Side-chain edits in a minibinder against an HxlR-type protein

The target was an HxlR-type helix-turn-helix protein from Lactobacillaceae. Its site combined helices rich in lysine and arginine, some exposed hydrophobic side chains, and neighbouring strands joined by a proline-rich loop. All the structures and outcomes described here were computed, and none was measured in an experiment.

Target sequence: MAKAKNEFTNGASLTLKILGTKWKPLIICHLIDGPLRTLELQRRVKGISAKVLVEQLKQLEADEIIDRRVFNEVPPHVEYSLTTTGHSLAKVLGSMSYWGEQQAQQLNNNGQNIKLEYLDHEKWTK

Starting binder, 63 residues: MDFKKFTREQVIEYILDELVPNLDEILEKHGFEDFLENGGVSSEAGDKIFNEFIEERYEELIA

Backbone model:
């Protein structure tokens, strides 16, 4: 049923589907400060393959999280930026990051060894 | 456009830029449609085939 692809239990389940795995939050994070060219974005999202990047960008554009703008230079290039919707989602991710940073501290106080590569909750609120 | 005038990086970026809006059509034409449905999960085989496609396209443009 094509309609099953458009049916979600609640808003949270839709949000999780839009965010997918780790790549879309990371792409959104690096676009907070302004538009980026395709290869610059790839370099910033450490470890992402070209195939995955292209897939993620197509999906983020289809979900209206990013805009794609073509610049008529020679050769032409493309820049990606967050839409208004994309910025609102970045704020949600910022809240998630803050919660995770607090939880990591609590778990570490109880003897776990949680390591966060980045402490970035403030970046998401720009 | 004479792609020989540009750096490899410029040409590769141009190729990727063309792929994003036309991804399903181009990958279906070349038999790669199954790789799109992994939700961003990388596979070694899928990445290899995709990179080979990018290199073939690069060679076509600079020929």
């Amino acid at each position: 049923m094509a309609k099953a692809k458009n049916e979600f239990t609640n808003g949270a389940s839709l949000t999780l589907k839009i965010l997918g795995t780790k790549w879309k939050p990371l792409i959104i994070c690096h676009l907070i400060d302004g538009p980026l060219r395709t290869l610059e974005l790839q370099r910033r999202v450490k470890g992402i393959s070209a195939k995955v990047l292209v897939e993620q960008l197509k999906q983020l554009e289809a979900d209206e999280i990013i805009d794609r703008r073509v610049f008529n230079e020679v050769p032409p290039h493309v820049e990606y930026s967050l839409t208004t919707t994309g910025h609102s989602l970045a704020k949600v991710l910022g809240s998630m990051s803050y919660w995770g940073e607090q939880q990591a501290q609590q778990l570490n106080n109880n003897g776990q060894n949680i390591k966060l590569e980045y402490l970035d909750h403030e970046k998401w609120t720009k | 456009m004479d792609f020989k005038k540009f750096t490899r990086e410029q040409v590769i970026e141009y190729i990727l830029d063309e792929l994003v809006p036309n991804l399903d059509e181009i990958l279906e034409k070349h038999g790669f449609e199954d790789f799109l449905e992994n939700g961003g999960v990388s596979s070694e085989a899928g990445d290899k085939i995709f990179n080979e496609f990018i290199e073939e396209r690069y060679e076509e443009l600079i020929a």

The binder's first helix ran from target R37 and L39 toward V54, its second helix lay beside target E55 and K58, and a long loop and the third helix faced target K51. Each variant was made from the best design so far, called the parent, and compared with it. All edits were to the binder.

The first variant, L19F, replaced a leucine in helix 1 that only grazed target V54. It was a better predicted binder and became the parent. The phenylalanine also just grazed V54, and binder L16 lost its contact with that valine, so the contacts did not explain the gain. The ring may have improved packing within the binder.

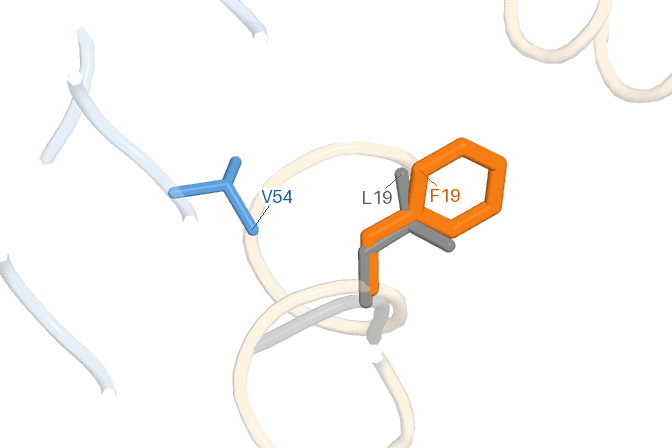
L19F beside target V54, with the old side chain in gray, the new one in orange and the target residue in blue. Throughout, dashed lines are the polar contacts of just the one model drawn; a bond that most other predictions lack is treated as absent in the text.

In D17H+D24Q+N38T, the helix 1 aspartate D17 had hydrogen-bonded to target T38 and the backbone of V78, while D24 had brushed target K58 and loop residue N38 had no lasting partner. The set was expected to hurt badly and was dropped. H17 kept a backbone hydrogen bond to target R68 and lay against V70 and V78, but the bonds to T38 and V78 were gone, as was the one from binder E13 to the T38 backbone. Damage to this polar network was a likely cause, though the edits were not separated.

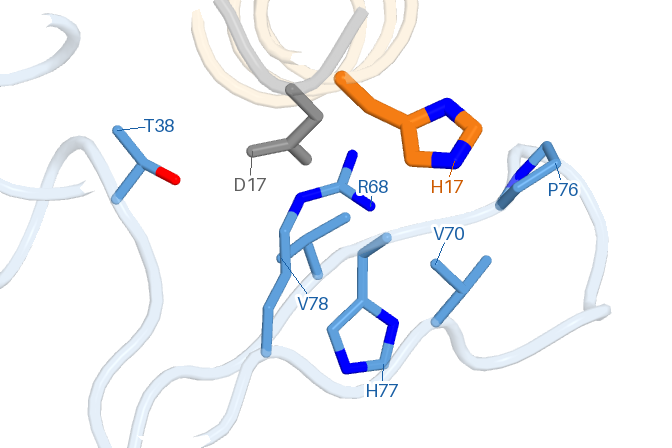
D17H with target T38, R68, V70, P76, H77 and V78.

D34V changed a loop aspartate that had no stable contact with the target. Predicted binding was about the same, and the parent stayed. The valine found no partner either, which probably explains why removing the charge mattered so little.

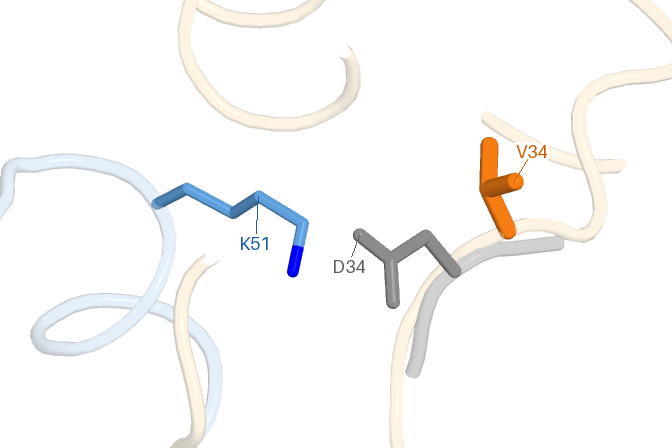
D34V with target K51.

E9Y+V20F+D24E altered two positions in helix 1 and one in helix 2. E9 had rested on target L39 and formed a salt bridge with R43, V20 had sat against target V54, L57 and K58, and D24 had grazed K58. This was a poorer predicted binder and was not kept. Y9 retained L39 without the salt bridge, and E24 still hardly reached K58. F20 left V54 and extended to target E61, R68 and Y80, while binder P21 came off R68 and binder F50 off V54. The cost could not be assigned to any one edit.

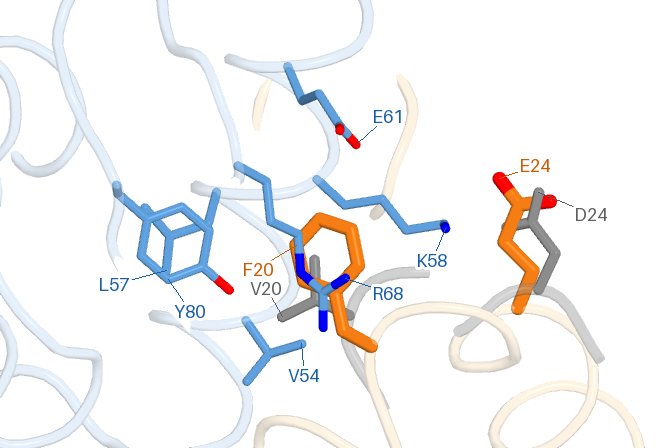
V20F and D24E with target V54, L57, K58, E61, R68 and Y80.

Next, L36Y replaced a loop leucine that leaned on target E55. It was expected neither to help nor to hurt, so leucine remained. The tyrosine skimmed target E55, K58 and Q59, apparently finding no snug place for its ring on that polar surface.

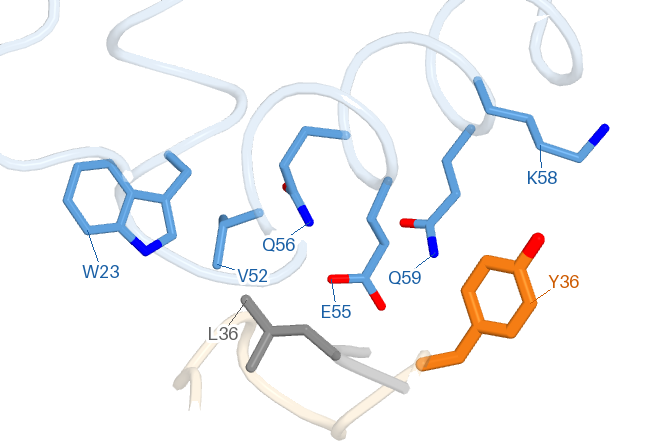
L36Y with target W23, V52, E55, Q56, K58 and Q59.

V20I added one carbon to the valine lying against target V54, L57 and K58. The edit was expected to hurt and was set aside. Isoleucine kept those neighbours and also reached target Y80, so no lost contact accounted for the result. Its particular branched shape may have fitted awkwardly there.

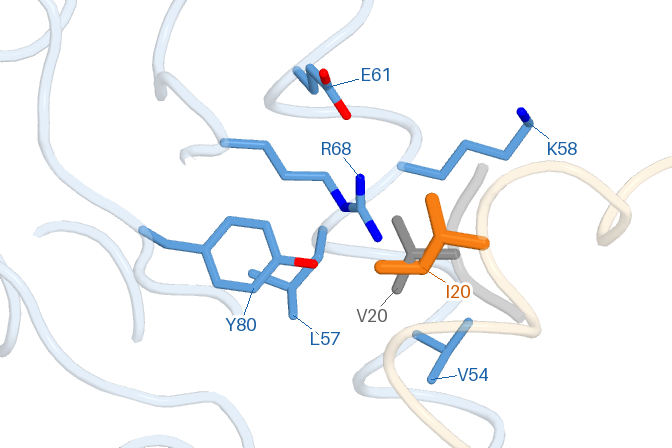
V20I with target V54, L57, K58, E61, R68 and Y80.

F35S+N38E+G39Y fell entirely in the long loop, where F35 had lightly touched target K51 and E55, G39 had brushed target G20 and T21, and N38 had no regular partner. The variant was a comparable predicted binder, and the parent stood. Neither S35 nor E38 held a contact, the Y39 backbone hydrogen-bonded to target T21, and binder D47 settled against target S49. Small gains and losses may have cancelled.

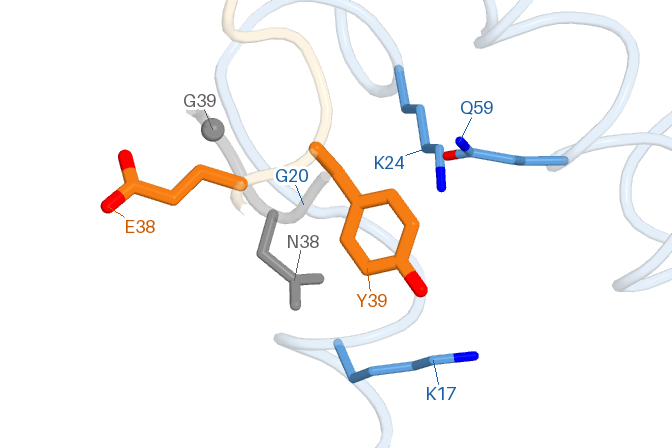
G39Y and N38E with target K17, G20, K24 and Q59, the old binder superimposed on the new pose.

L36F put phenylalanine in place of the loop leucine next to target E55. Predicted binding hardly changed, and the edit was not retained. The ring lay against target K51 as well as E55. Together with the tyrosine result, this suggested a position that accepted several large side chains without much preference.

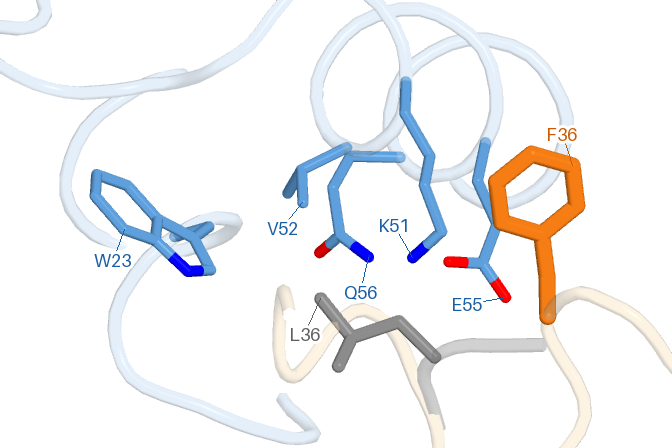
L36F with target W23, K51, V52, E55 and Q56.

G46D gave a side chain to a helix 3 glycine that had scarcely reached target K51. It was expected to help, and the parent now carried L19F+G46D. The aspartate packed against K51, while binder F19 closed on target V54 and binder D47 on target S49. No salt bridge was seen, but a negative charge near the lysine was plausibly favorable, and replacing a flexible glycine may also have steadied the helix.

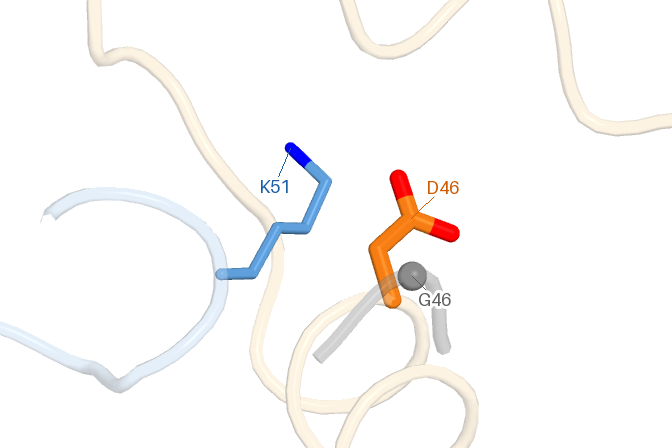
G46D with target K51.

V20I was then made in this parent, where the valine still met target V54, L57 and K58. The result was a far poorer predicted binder, and valine stayed. Isoleucine again reached target Y80, but binder F19 lost V54 and binder D24 lost the salt bridge it made to K58 in this parent. The added carbon seemed to be accommodated at its neighbours' expense.

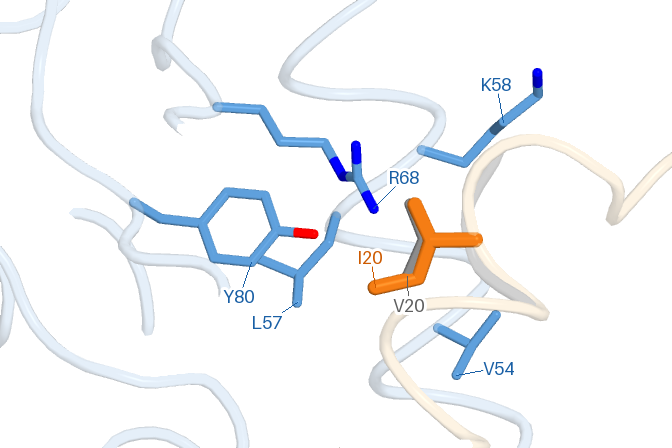
V20I with target V54, L57, K58, R68 and Y80.

E9H replaced the helix 1 glutamate that rested on target L39 and paired with R43. It was expected to make little difference and was not adopted. Histidine kept the L39 contact and gave up the salt bridge, suggesting that this ion pair contributed little, as is common where water competes for the charges.

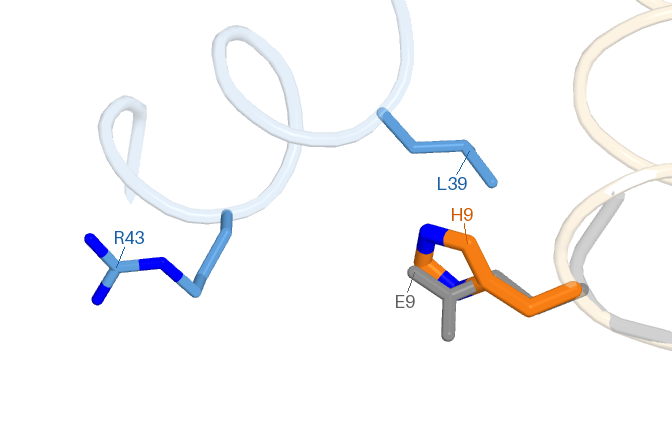
E9H with target L39 and R43.

In helix 2, L23H changed a leucine nestled among target V54, E55 and K58. This edit was expected to hurt greatly, so it was discarded. Histidine still touched E55 and K58 but no longer V54, and binder V20 and F35 lost target L57 and K51, respectively. A polar ring was probably a poor substitute for leucine against the valine and the hydrocarbon stems of the charged residues.

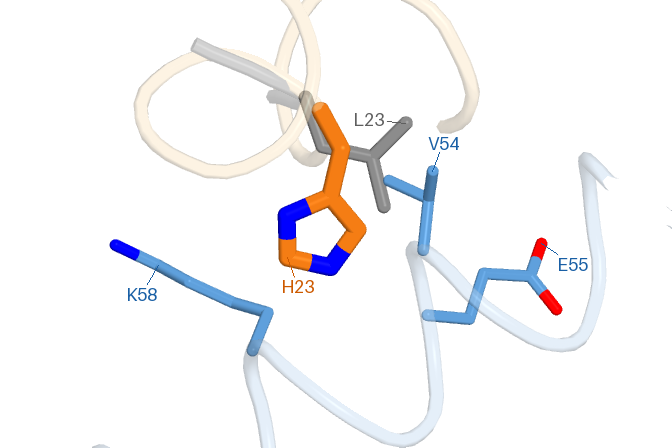
L23H with target V54, E55 and K58.

D17N+D24P+F35S replaced the aspartate bonded to target T38 and V78, the aspartate paired with target K58, and the loop phenylalanine lying on target K51. It was a much poorer predicted binder and went no further. N17 kept the bonds to target T38 and R68 but lost the one to the V78 backbone, P24 touched K58 without a salt bridge, and S35 hydrogen-bonded to target E55. Both replacements of D17 had thus lost the V78 bond, hinting that the carboxylate mattered. Both variants also changed D24, however, and a proline in helix 2 could have carried its own cost.

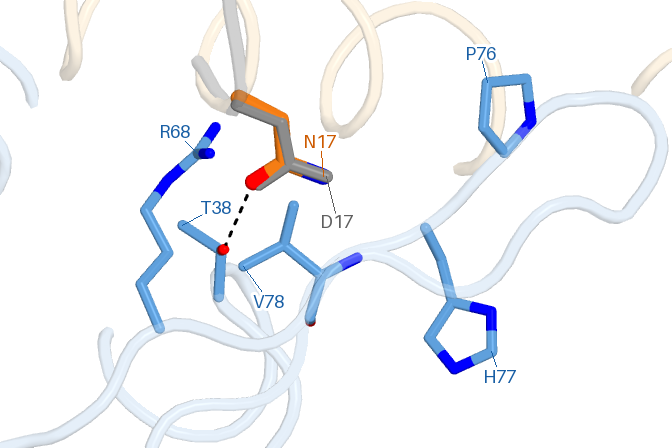
D17N with target T38, R68, P76, H77 and V78.

F19I exchanged the helix 1 ring, by now resting on target V54, for a branched aliphatic side chain. It was expected to hurt, and phenylalanine was kept. Isoleucine still met V54, though binder V20 lost target L57 and the long loop rearranged its contacts around target K51 and E55. Phenylalanine had outdone both leucine and isoleucine, so its size or flat shape probably supplied something that hydrophobicity alone did not.

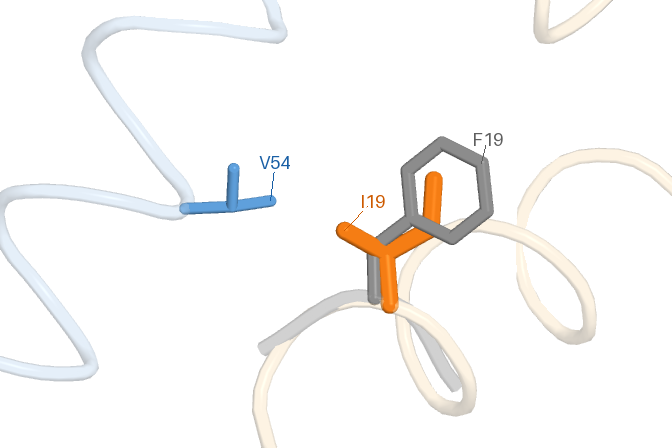
F19I with target V54.

F32L+F35S+F53L removed three phenylalanines. F35 had lain on target K51, whereas F32 in the loop and F53 in helix 3 had no persistent target contact. This variant was a better predicted binder, and all three edits passed into the parent. S35 hydrogen-bonded to target E55 through both its side chain and its backbone, L32 grazed K51, and L53 stayed out of the interface. The backbone of binder E33 bonded to K51 and binder L36 reached target Q59. Against that, binder D34 came close to the like charge of E55, and binder F19 and V20 lost target V54 and L57, respectively. A loop reseated on hydrogen bonds may have suited this charged surface, but F35S had appeared in other combinations without a net benefit and could not be credited alone.

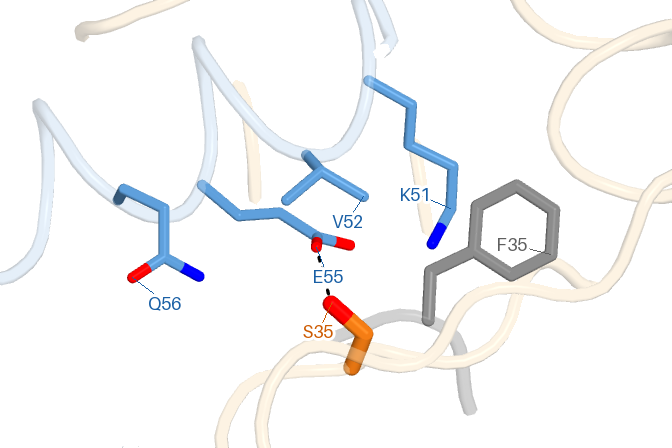
F35S with target K51, V52, E55 and Q56, the old binder superimposed on the new pose.

In E13L+L23K+D34L, the helix 1 glutamate E13 had formed a salt bridge with target R37 and hydrogen bonds to the backbone of T38 and L39. L23 had sat among target V54, E55 and K58, and D34 had been near E55. The combination was expected to hurt severely and was rejected. L13 still touched R37 and L39 but made none of the polar bonds, and binder D17 traded its T38 bond for a salt bridge to R37. K23 kept the leucine's neighbours while bringing a positive charge beside K58, and L34 only brushed E55. Either the lost glutamate or the added lysine could have outweighed any relief of repulsion at position 34.

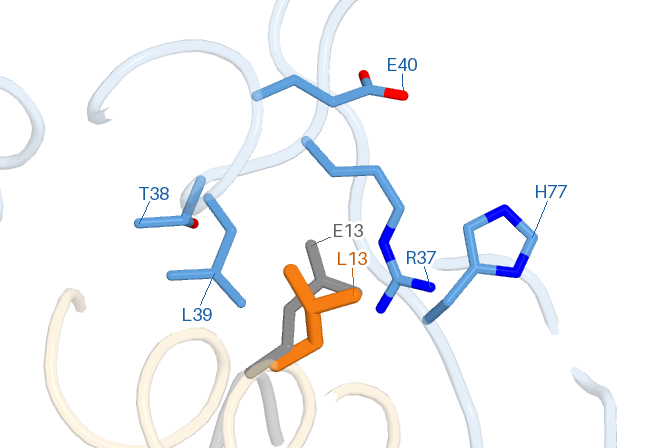
E13L with target R37, T38, L39, E40 and H77.

V20F was tried alone, on a valine that now contacted target V54 and K58. It was about as good a predicted binder as the parent, which was retained. The ring kept both neighbours and added target L57, E61, R68 and Y80, and its backbone hydrogen-bonded to K58. Binder P21 and F50 again lost R68 and V54, respectively, perhaps offsetting those gains. There was evidently room for a large residue, so bulk alone was unlikely to explain the isoleucine results.

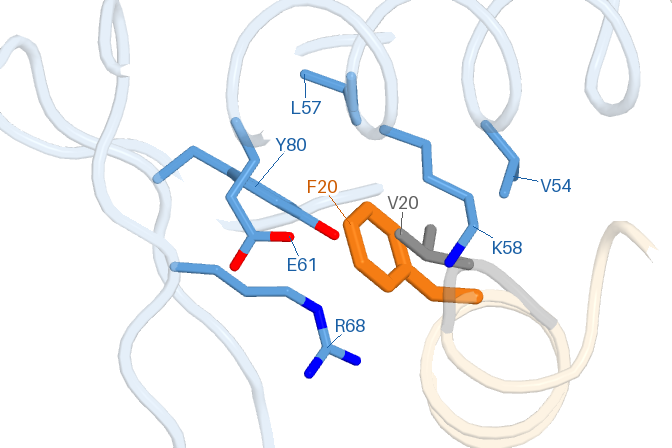
V20F with target V54, L57, K58, E61, R68 and Y80.

E9D+D46R+N51H shortened the glutamate that met target L39 and R43, reversed the charge lying against target K51, and replaced a helix 3 asparagine that grazed target A50. The outcome was a poorer predicted binder, leaving the parent in place. D9 kept L39 but lost the salt bridge, H51 made no lasting contact, and R46 set a positive charge next to K51. The backbone bonds from binder E33 and S35 to the target also disappeared. Since E9H had given up the same salt bridge without penalty, repulsion at position 46 was the likelier cause, although it was not isolated.

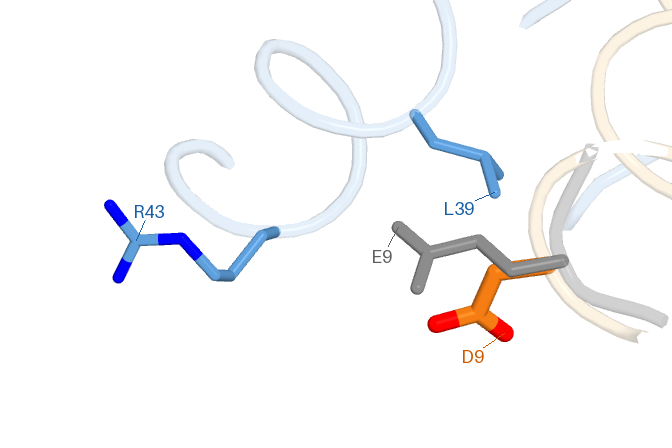
E9D with target L39 and R43.

Y14F removed the hydroxyl from a helix 1 tyrosine lying against target P76. The edit was expected to be roughly neutral, and tyrosine stayed. Phenylalanine made the same contact, which suggested that the ring did the work against the proline.

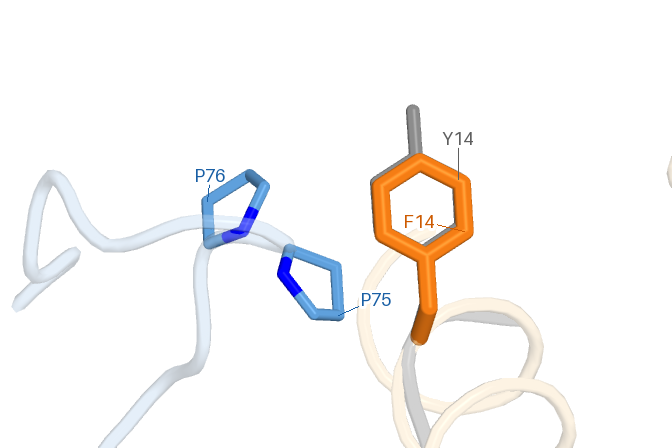
Y14F with target P75 and P76.

The best design overall was L19F+F32L+F35S+G46D+F53L. It was a far better predicted binder than the starting design, and its interface was modelled with confidence.

Final sequence: MDFKKFTREQVIEYILDEFVPNLDEILEKHGLEDSLENGGVSSEADDKIFNELIEERYEELIA

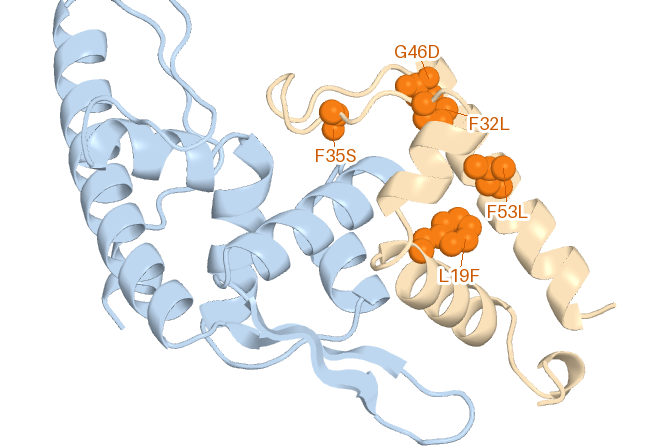
The whole final complex, with the target in pale blue, the binder in pale orange and the side chains that differ from the start as orange spheres.

Taken together, the predictions favored a binder that met this basic site with well-placed acidic side chains: E13 against target R37 and the backbone of T38 and L39, D17 against target T38 and the backbone of V78, and D46 beside target K51. Only D46 was supported by a single edit, and the case for the other two rested on combined edits. Around target V54 and K58, the predictions favored leucine at binder position 23 and valine at 20, where phenylalanine was also tolerated, with phenylalanine next door at 19. They also favored L32, S35 and L53 as a set, with the loop hydrogen-bonded to target K51 and E55. Either aromatic ring tried at binder position 14 served against target P76, and positions 9, 34 and 36 tolerated the single edits made there. The changes to avoid for predicted binding were isoleucine at 19 or 20 and histidine at 23 and, less certainly, a positive charge at 23 or 46 or the loss of the carboxylate at 13 or 17.